How does an antibody grip a surface where greasy side chains sit among amides and positive charges? That is the problem posed by this site on the T9SS type A sorting domain-containing protein from Polaribacter atrinae. A loop offers leucines, glutamine and asparagine, while nearby strands mix isoleucines with lysines and arginine. Burying hydrocarbon generally pays, but a polar group stripped of water needs a new partner.

Target sequence: MNNFTIKSKEKELIISSKEVIEKVQIYNLLGQNVTTKINLLKQPEVKVNTASFNKGIYIVRVKNSNGSFTKKININ

Starting antibody Fv: VH: EVQLVESGGGLVKPGGSLKLSCAASGFTFSKYVMSWVRQSPEKRLEWVAEVNQGGDETYYPDTLTGRFTISRDNAKNTLYLEMTSLRSEDTAMYYCASSLNENDYWGQGTLVTVSA VL: DIVMTQSPSSLAVSVGEKVTMSCRSSQSLKIDDTDDNLVAWFQQKPGQSPKMLIYWASKRLSGVPDRFTGSGSGTDFTLTISSVQAEDLAVYYCKQYYDDYTFGGGTKLEIK

The two are predicted to dock like this:
């Protein structure tokens, strides 16, 4: 289990973490960084706008004071 | 069909500047992330810059000193790389690249030579 | 930065032979809680730009012949060509995309 959780809604991801999130990166299937601007001030729930994302599999990487953690997700 | 065509390379002296362009066609440019990758004369590949679909987020390797600036003009389907304070180690073939869902696309490159 | 080390630097084989080349990363490239690893393999034929063959360590892109097989996990990864063809003459690169991007130094494949 990674130290953060992700809920996928129609046009957004909601990332919740016990630790303060310092950086969020989102990569598509072939490794391109598709990350959009993210408001990190609204914790513990960080919202990522995915309206511009194609449907498919993505990798979310979260960096905090403890390191870098990843999770594979599907955007429908 | 998808085409990526780089331009703007050439011979420049150390300390100089160049701005590279990449003209994109055959796909909806604004939907895809764009990258610059360079290849040294020794054939080493190095990622140098990436910009997201809208142009609002840019990324660079930690090892670069901030001398390169990537940008895009989605109205003109054009990717740019502005390079300043050029050094001999920046001599390379510069490729623009993107991945569409099922395929990976690179241009043919533009040569940058930094020499006294 | 994550260092990617490829070996051998070059090799020469005859058509029909099996080829194995390796790529080692300085840290794990595994997606947490999965069997997926963030490694790609590229082929660069003489005079051409690089072309991705394999993503996520083992998944072939569309149109890539099934003689190309990627394998490995964590820090150790392998590209295997089961029966080399003349058109496989190229330099092969691995790339990590776990944190930023770094390429290995390449393995040059020559055909005898």
């Amino acid at each position: 289990m990674n130290n953060f959780t992700i809920k996928s809604k129609e046009k957004e991801l909601i990332i919740s973490s016990k630790e303060v999130i310092e950086k969020v990166q989102i990569y598509n299937l072939l490794g391109q960084n598709v990350t959009t601007k993210i408001n990190l001030l609204k914790q513990p729930e960080v919202k990522v706008n995915t309206a511009s994302f194609n449907k498919g599999i993505y990798i979310v990487r979260v960096k905090n004071s403890n390191g870098s953690f990843t999770k594979k997700i599907n955007i429908n | 069909e998808v085409q990526l065509v780089e331009s703007g390379g050439g011979l420049v002296k150390p300390g100089g500047s160049l701005k590279l362009s990449c003209a994109a066609s055959g796909f909806t440019f604004s939907k895809y992330v764009m990258s610059w990758v360079r290849q040294s004369p020794e054939k080493r590949l190095e990622w140098v810059a990436e910009v997201n679909q809208g142009g609002d987020e840019t990324y660079y390797p930690d090892t670069l000193t901030g001398r390169f600036t990537i940008s895009r003009d989605n109205a003109k389907n054009t990717l740019y790389l502005e390079m300043t304070s050029l050094r001999s180690e920046d001599t390379a073939m510069y490729y623009c690249a993107s991945s569409l869902n099922e395929n990976d696309y690179w241009g043919q490159g533009t040569l940058v030579t930094v020499s006294a | 930065d994550i260092v990617m080390t490829q070996s051998p630097s070059s090799l020469a084989v005859s058509v029909g032979e099996k080829v194995t080349m390796s790529c080692r990363s300085s840290q794990s490239l595994k997606i947490d809680d999965t069997d997926d690893n963030l490694v790609a393999w590229f082929q660069q034929k003489p005079g051409q730009s690089p072309k991705m063959l394999i993503y996520w360590a083992s998944k072939r892109l569309s149109g890539v012949p099934d003689r190309f097989t990627g394998s490995g996990s964590g820090t150790d990864f392998t590209l295997t060509i089961s029966s080399v063809q003349a058109e496989d003459l190229a330099v092969y690169y691995c790339k990590q995309y776990y944190d930023d991007y770094t390429f290995g130094g390449g393995t040059k494949l020559e055909i005898k």

All structures and binding changes here come from computation, and none has been checked by measurement. Numbering is sequential along each chain. Each variant is compared with the working design, the best so far, and mutations carry forward only where stated.

## Heavy-chain Leu100

Is heavy-chain Leu100 to Gln worth synthesizing for tighter binding?

Prediction: No, it probably binds worse. This CDR-H3 leucine has no steady target contact, and glutamine only grazes target Asn28, Leu30, Gln32 and Asn54. Heavy-chain Ser99 gains a backbone hydrogen bond to target Asn28, so the contacts do not explain the decline.

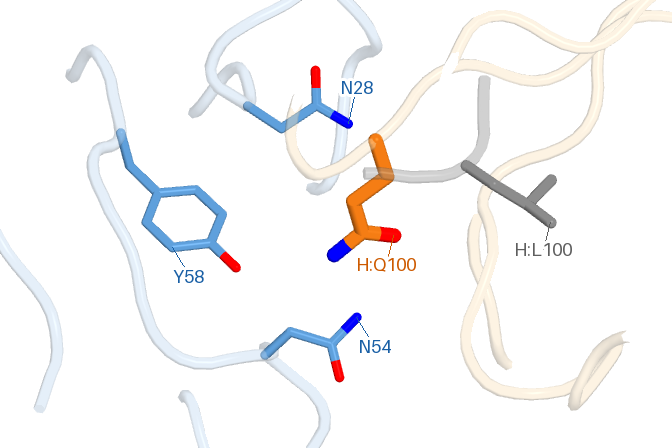
Heavy-chain Leu100 (gray) to Gln (orange), with target Asn28, Asn54 and Tyr58 (blue). Throughout, dashed lines are the polar contacts of just the one model drawn; the discussion ignores those that don't recur across predictions.

## Light-chain Tyr101

True or false: light-chain Tyr101 to Asn weakens binding.

Prediction: False; binding is roughly equal. The CDR-L3 tyrosine rests on target Gly31 and hydrogen bonds to the target backbone at Gly31 and Asn33. Asparagine keeps only a faint touch, while heavy-chain Glu50 gains packing against target Gln32. The tyrosine's bonds appear dispensable.

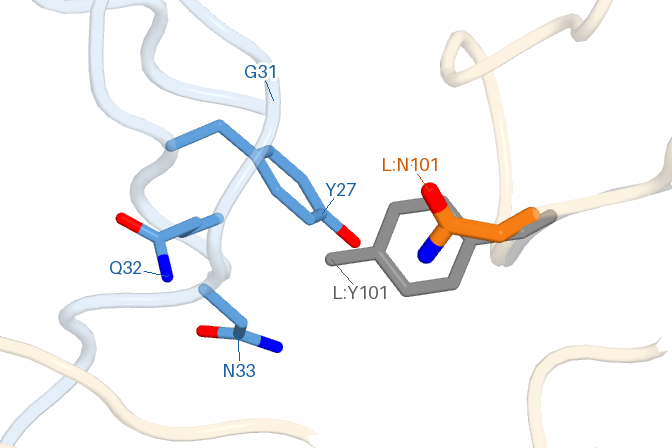
Light-chain Tyr101 to Asn, with target Tyr27, Gly31, Gln32 and Asn33.

## Heavy-chain Val33

In which direction does heavy-chain Val33 to Ala push binding?

Prediction: Upward. This CDR-H1 position gives up target Val34 but keeps its packing and backbone hydrogen bond with target Gln32. Heavy-chain Lys31 gains a backbone bond to target Asn54, and heavy-chain Glu50 settles against target Gln32 and Asn33. A smaller side chain may let its neighbors approach. Ala33 joins the working design.

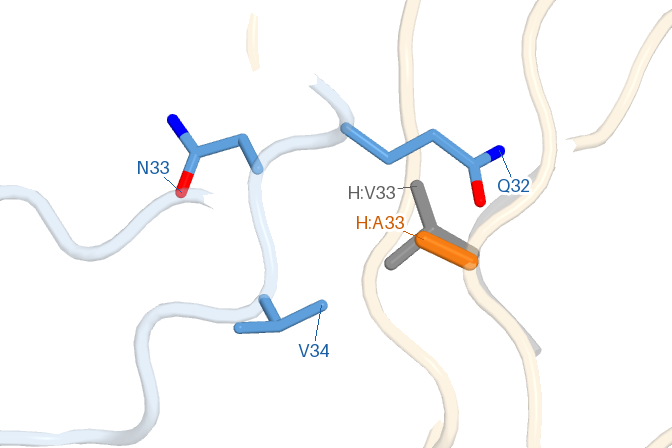
Heavy-chain Val33 to Ala, with target Gln32, Asn33 and Val34.

## Light-chain Ile31 and Tyr101

Is a variant combining light-chain Ile31 to Asp and Tyr101 to Arg worth making?

Prediction: No, it likely binds less tightly. In CDR-L1, aspartate adds a hydrogen bond to target Thr70 but loses isoleucine's contact with target Lys71, and light-chain Asp32 loses its own bonds to that threonine. Arginine keeps the bond to target Gly31 but drops target Tyr27 and Asn33. Either mutation could be responsible.

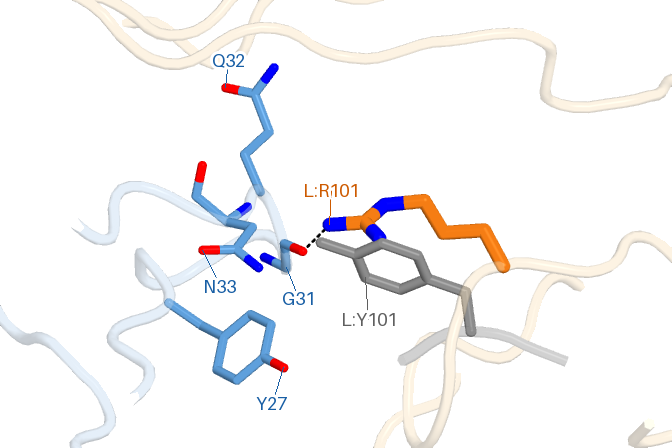
Light-chain Tyr101 to Arg, with target Tyr27, Gly31, Gln32 and Asn33.

## Heavy-chain Ala33 and light-chain Tyr101

True or false: heavy-chain Ala33 to Asn with light-chain Tyr101 to Gln loosens binding.

Prediction: True, by a large margin. The original residues hold the target loop from Gly31 to Asn33. The variant cannot be placed reliably on the target, so there are no new contacts to interpret.

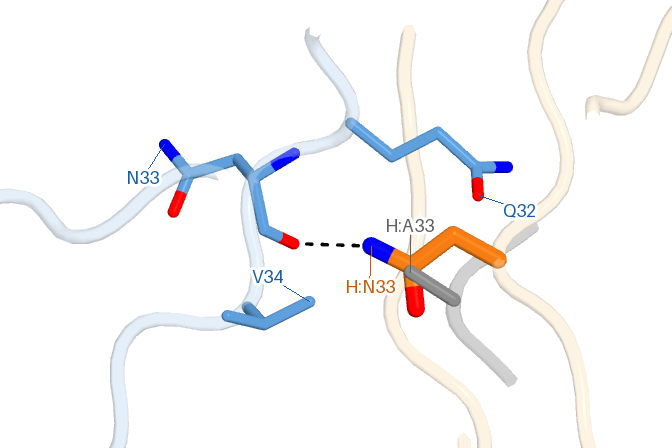
Heavy-chain Ala33 to Asn, with target Gln32, Asn33 and Val34.

## Heavy-chain Ser98

Which way does heavy-chain Ser98 to Phe move binding?

Prediction: Nowhere; it stays about level. The CDR-H3 serine hydrogen bonds to target Gln32, which phenylalanine merely brushes. Heavy-chain Ser99 trades its packing against that glutamine for a hydrogen bond, perhaps compensating.

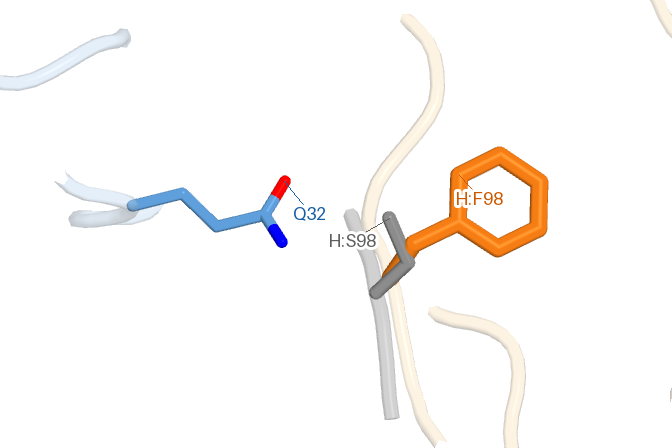
Heavy-chain Ser98 to Phe, with target Gln32.

## Light-chain Tyr98

If tighter binding is the goal, is light-chain Tyr98 to Asn worth synthesizing?

Prediction: Probably not; binding looks unchanged. The CDR-L3 tyrosine lies against target Arg61 and Thr70 and bonds to the backbone of target Ser68. Asparagine substitutes a hydrogen bond to the arginine. Both also bond to that arginine through their backbone, which may explain the tolerance.

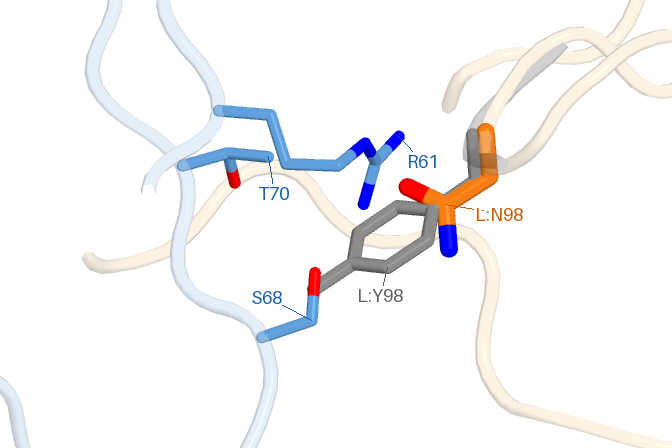
Light-chain Tyr98 to Asn, with target Arg61, Ser68 and Thr70.

## Light-chain Tyr55

True or false: the light-chain Tyr55 to Arg variant binds less tightly than the working design.

Prediction: True, far less tightly. This framework tyrosine covers target Leu29 and Leu30, whereas arginine reaches only the latter. A broad ring suits these leucines, and a charge beside them probably sheds water with little in return.

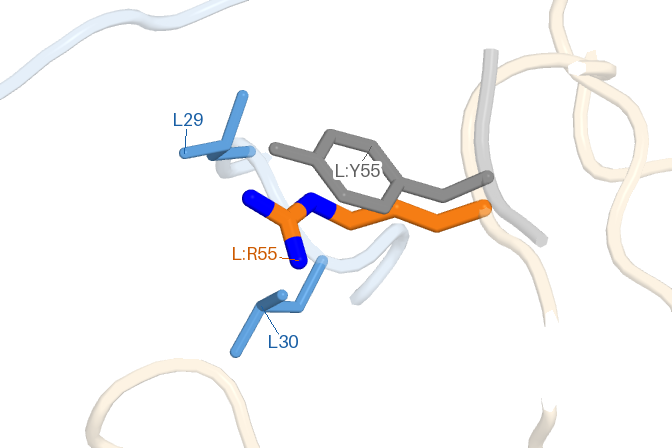
Light-chain Tyr55 to Arg, with target Leu29 and Leu30.

## Light-chain Ile31

In which direction does light-chain Ile31 to Gln push binding?

Prediction: Downward. Isoleucine sits against target Thr70 and Lys71, while glutamine scarcely reaches the threonine. Light-chain Asp32 also loses its packing there, and light-chain Asp99 its salt bridge to target Lys63. The branched hydrocarbon may help seat CDR-L1 against the strand.

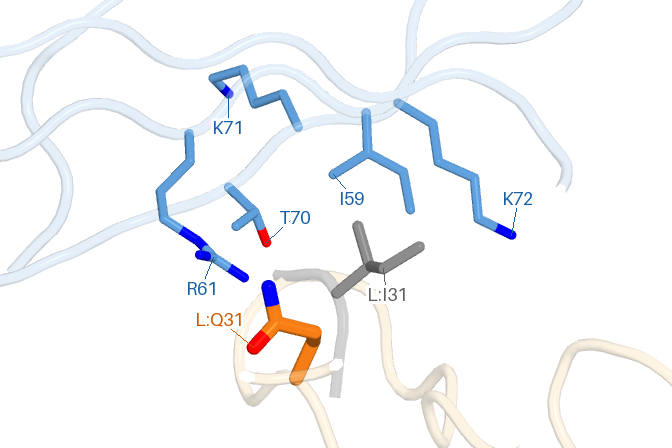
Light-chain Ile31 to Gln, with target Ile59, Arg61 and Thr70 through Lys72.

## Heavy-chain Ser99

Does heavy-chain Ser99 to Pro merit synthesis?

Prediction: No, binding probably weakens. Proline preserves this CDR-H3 position's packing against target Leu30 and Gln32 but loses the backbone hydrogen bond to the latter, plausibly because it lacks an amide hydrogen and constrains the loop. The light-chain Asp99 salt bridge also disappears.

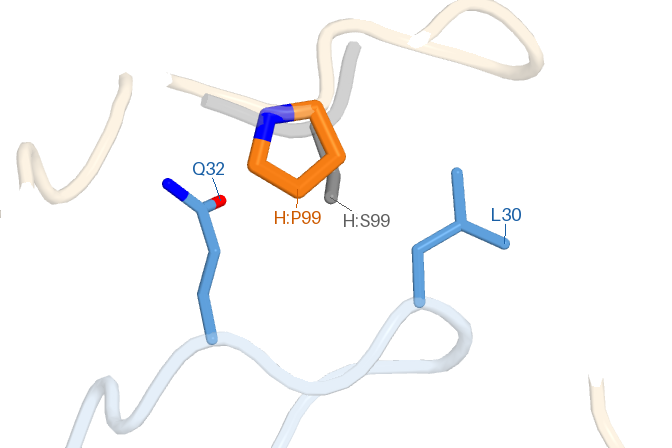
Heavy-chain Ser99 to Pro, with target Leu30 and Gln32.

## Light-chain Asp99

True or false: light-chain Asp99 to Phe weakens binding.

Prediction: False; it is about the same. The CDR-L3 aspartate pairs with target Lys63, while phenylalanine only skims target Gln25 and Arg61. This salt bridge seems to contribute little, so its loss is unlikely to explain the earlier declines.

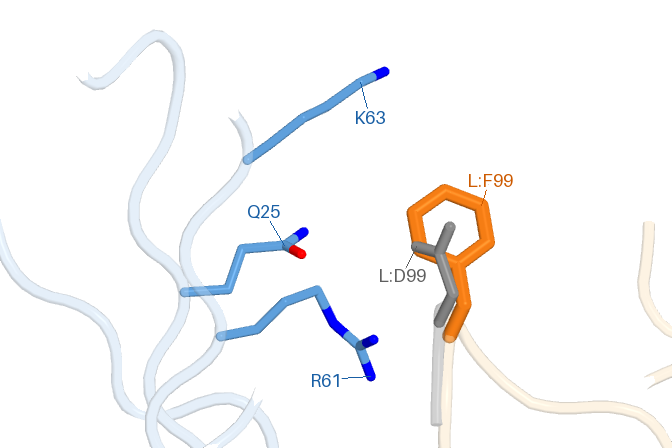
Light-chain Asp99 to Phe, with target Gln25, Arg61 and Lys63.

## Heavy-chain Asn103

Where does heavy-chain Asn103 to Val take binding?

Prediction: It stays put. Either CDR-H3 residue makes only glancing contact with target Leu30, so valine probably buries little. New contacts from heavy-chain Tyr32 to target Asn54 and heavy-chain Gln53 to target Val34 bring no evident benefit.

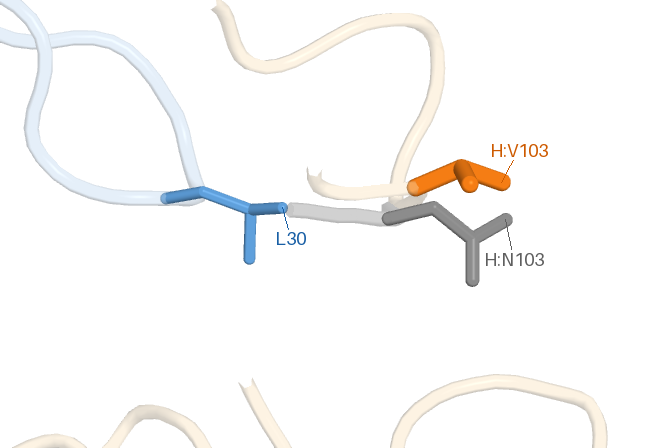
Heavy-chain Asn103 to Val, with target Leu30.

## Heavy-chain Tyr59 and light-chain Asp32

Is heavy-chain Tyr59 to Leu with light-chain Asp32 to Arg worth making?

Prediction: No, it probably binds worse. In CDR-H2, leucine loses tyrosine's bond to the target Thr35 backbone and most contact with target Asn33. In CDR-L1, arginine meets target Met1, giving up aspartate's packing and hydrogen bonds at target Thr70. The two effects cannot be separated.

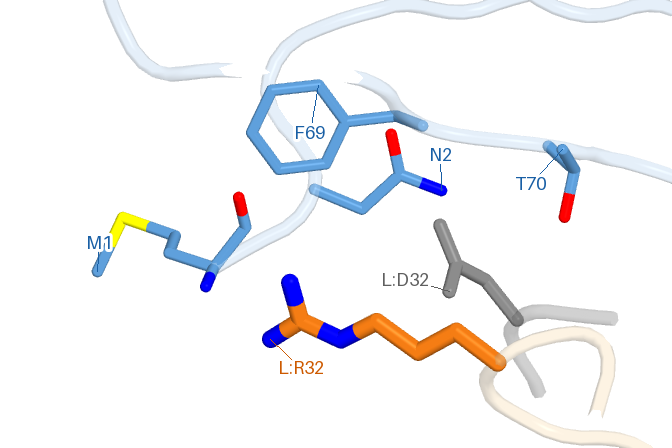
Light-chain Asp32 to Arg, with target Met1, Asn2, Phe69 and Thr70.

## Heavy-chain Glu57 and light-chain Tyr101

True or false: heavy-chain Glu57 to Gln with light-chain Tyr101 to Ser loosens binding.

Prediction: False; it binds more tightly. The CDR-H2 glutamate lies against target Thr36 and Lys37, and glutamine retains only the threonine. Serine gives up tyrosine's packing and hydrogen bonds, just grazing target Gly31. These losses do not explain the gain, and neither mutation can be credited alone. Both enter the working design.

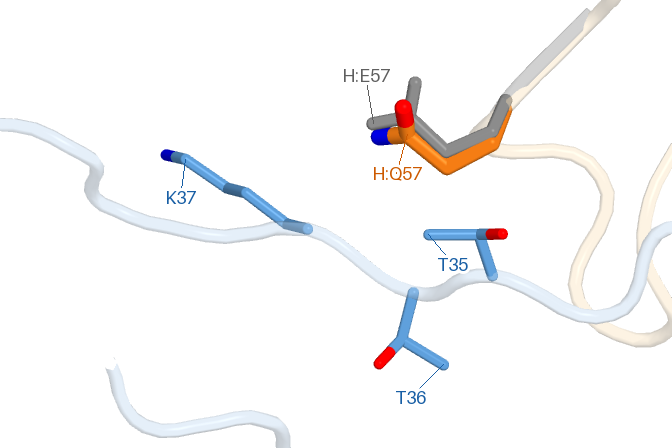
Heavy-chain Glu57 to Gln, with target Thr35, Thr36 and Lys37.

## Light-chain Asp36

Which way does light-chain Asp36 to Leu push binding?

Prediction: Steeply downward. The CDR-L1 aspartate forms a salt bridge with target Lys72, whereas leucine only brushes target Leu29 and Ile59. The antibody shifts on the target, and heavy-chain Ala33 loses its hold on target Gln32. This charge pair may help orient the whole interface.

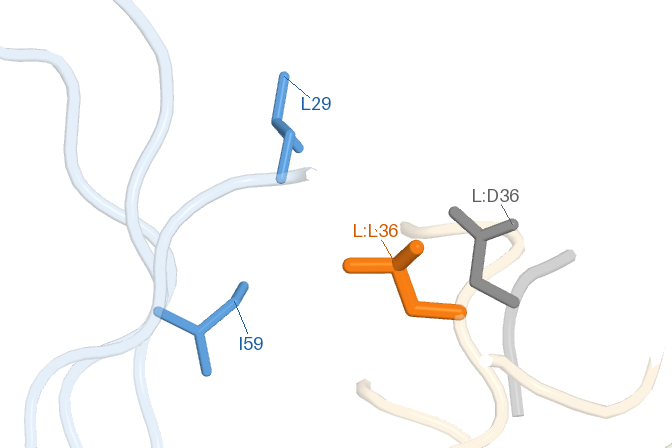
Light-chain Asp36 to Leu, with target Leu29 and Ile59 and the old antibody overlaid on the new pose.

## Light-chain Ile31 revisited

Is light-chain Ile31 to Gln worth synthesizing in the updated working design?

Prediction: No, it again looks weaker. Packing against target Thr70 and Lys71 gives way to faint contact with target Ile59 and Thr70, and light-chain Asp32 again loses packing. Light-chain Asp33 and Thr34 pick up target Lys71 and Lys72, respectively, apparently without making up the difference.

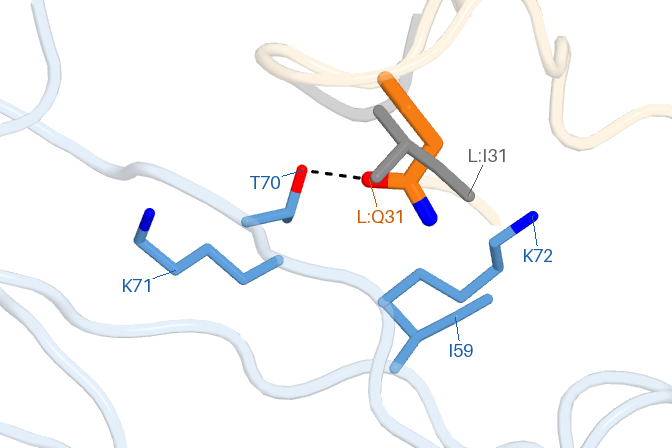
Light-chain Ile31 to Gln, with target Ile59, Thr70, Lys71 and Lys72.

## Light-chain Tyr97

True or false: light-chain Tyr97 to Ile reduces binding.

Prediction: False; binding tightens. Both CDR-L3 residues press against target Leu30 and Gly31. With isoleucine, light-chain Ile31 also reaches target Ile59, and light-chain Asp99 hydrogen bonds to target Tyr27. A more compact hydrophobic residue may improve the surrounding fit. Ile97 is kept.

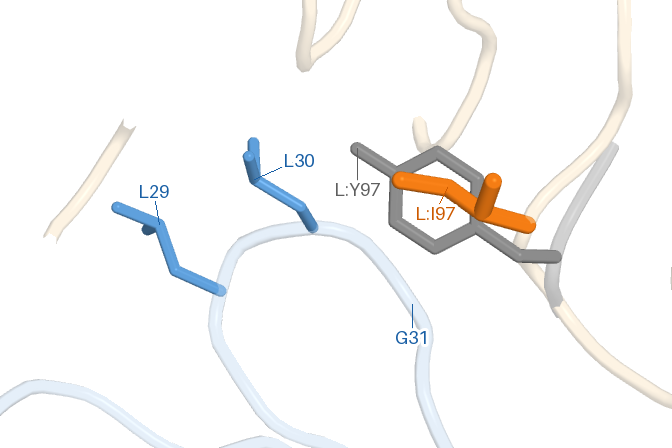
Light-chain Tyr97 to Ile, with target Leu29, Leu30 and Gly31.

## Heavy-chain Tyr59

In which direction does heavy-chain Tyr59 to His move binding?

Prediction: Neither; it holds roughly steady. Both rings rest on target Asn33, and histidine adds a hydrogen bond to it. That bond may simply replace one to water.

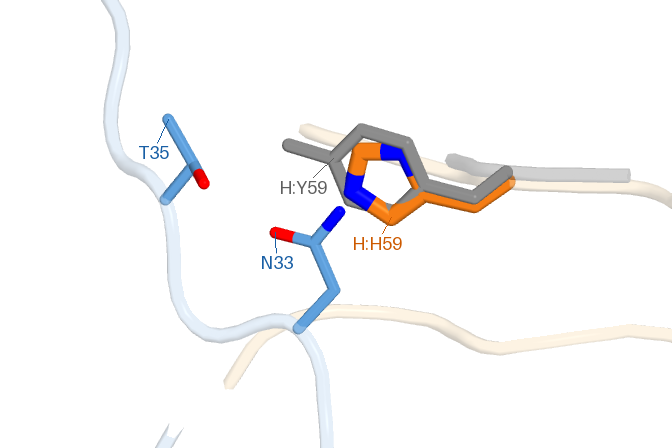
Heavy-chain Tyr59 to His, with target Asn33 and Thr35.

## What the target wants

The best design carries heavy-chain Val33 to Ala and Glu57 to Gln, plus light-chain Tyr97 to Ile and Tyr101 to Ser. It is predicted to bind far better than the start, through a confidently modelled interface.

Final antibody Fv: VH: EVQLVESGGGLVKPGGSLKLSCAASGFTFSKYAMSWVRQSPEKRLEWVAEVNQGGDQTYYPDTLTGRFTISRDNAKNTLYLEMTSLRSEDTAMYYCASSLNENDYWGQGTLVTVSA VL: DIVMTQSPSSLAVSVGEKVTMSCRSSQSLKIDDTDDNLVAWFQQKPGQSPKMLIYWASKRLSGVPDRFTGSGSGTDFTLTISSVQAEDLAVYYCKQIYDDSTFGGGTKLEIK

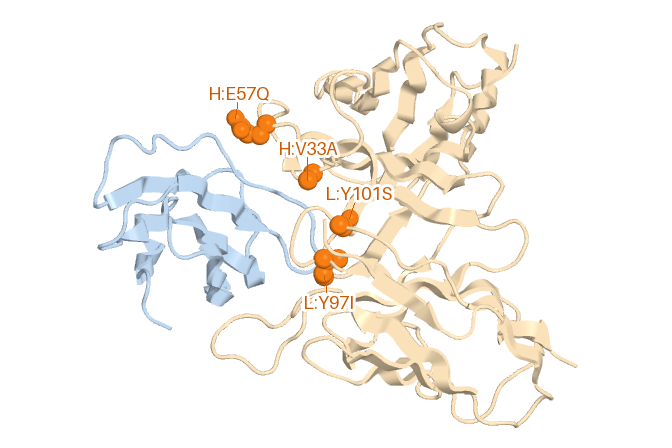
The final complex, with the target pale blue, the antibody pale orange and the mutated side chains as orange spheres.

The predictions favor hydrophobic cover for target Leu29 and Leu30, with an aromatic ring at light-chain 55 and a compact isoleucine at light-chain 97. Light-chain Trp56 extends that cover to target Ile57 and Ile59, though no variant tests it. At target Gln32, they favor a small residue at heavy-chain 33 and backbone hydrogen bonds from there and from heavy-chain Ser99. Along the strands, they favor isoleucine at light-chain 31, probably with light-chain Asp32 holding target Thr70, and an acid at light-chain 36 facing target Lys72. Heavy-chain Gln57 and light-chain Ser101 are supported only as a pair.

The predictions argue against arginine at light-chain 55, glutamine at light-chain 31, proline at heavy-chain 99 and losing the charge at light-chain 36. Heavy-chain 98 and 103 and light-chain 98, 99 and 101 each tolerate a quite different side chain, so a modelled contact alone does not show that a residue is needed.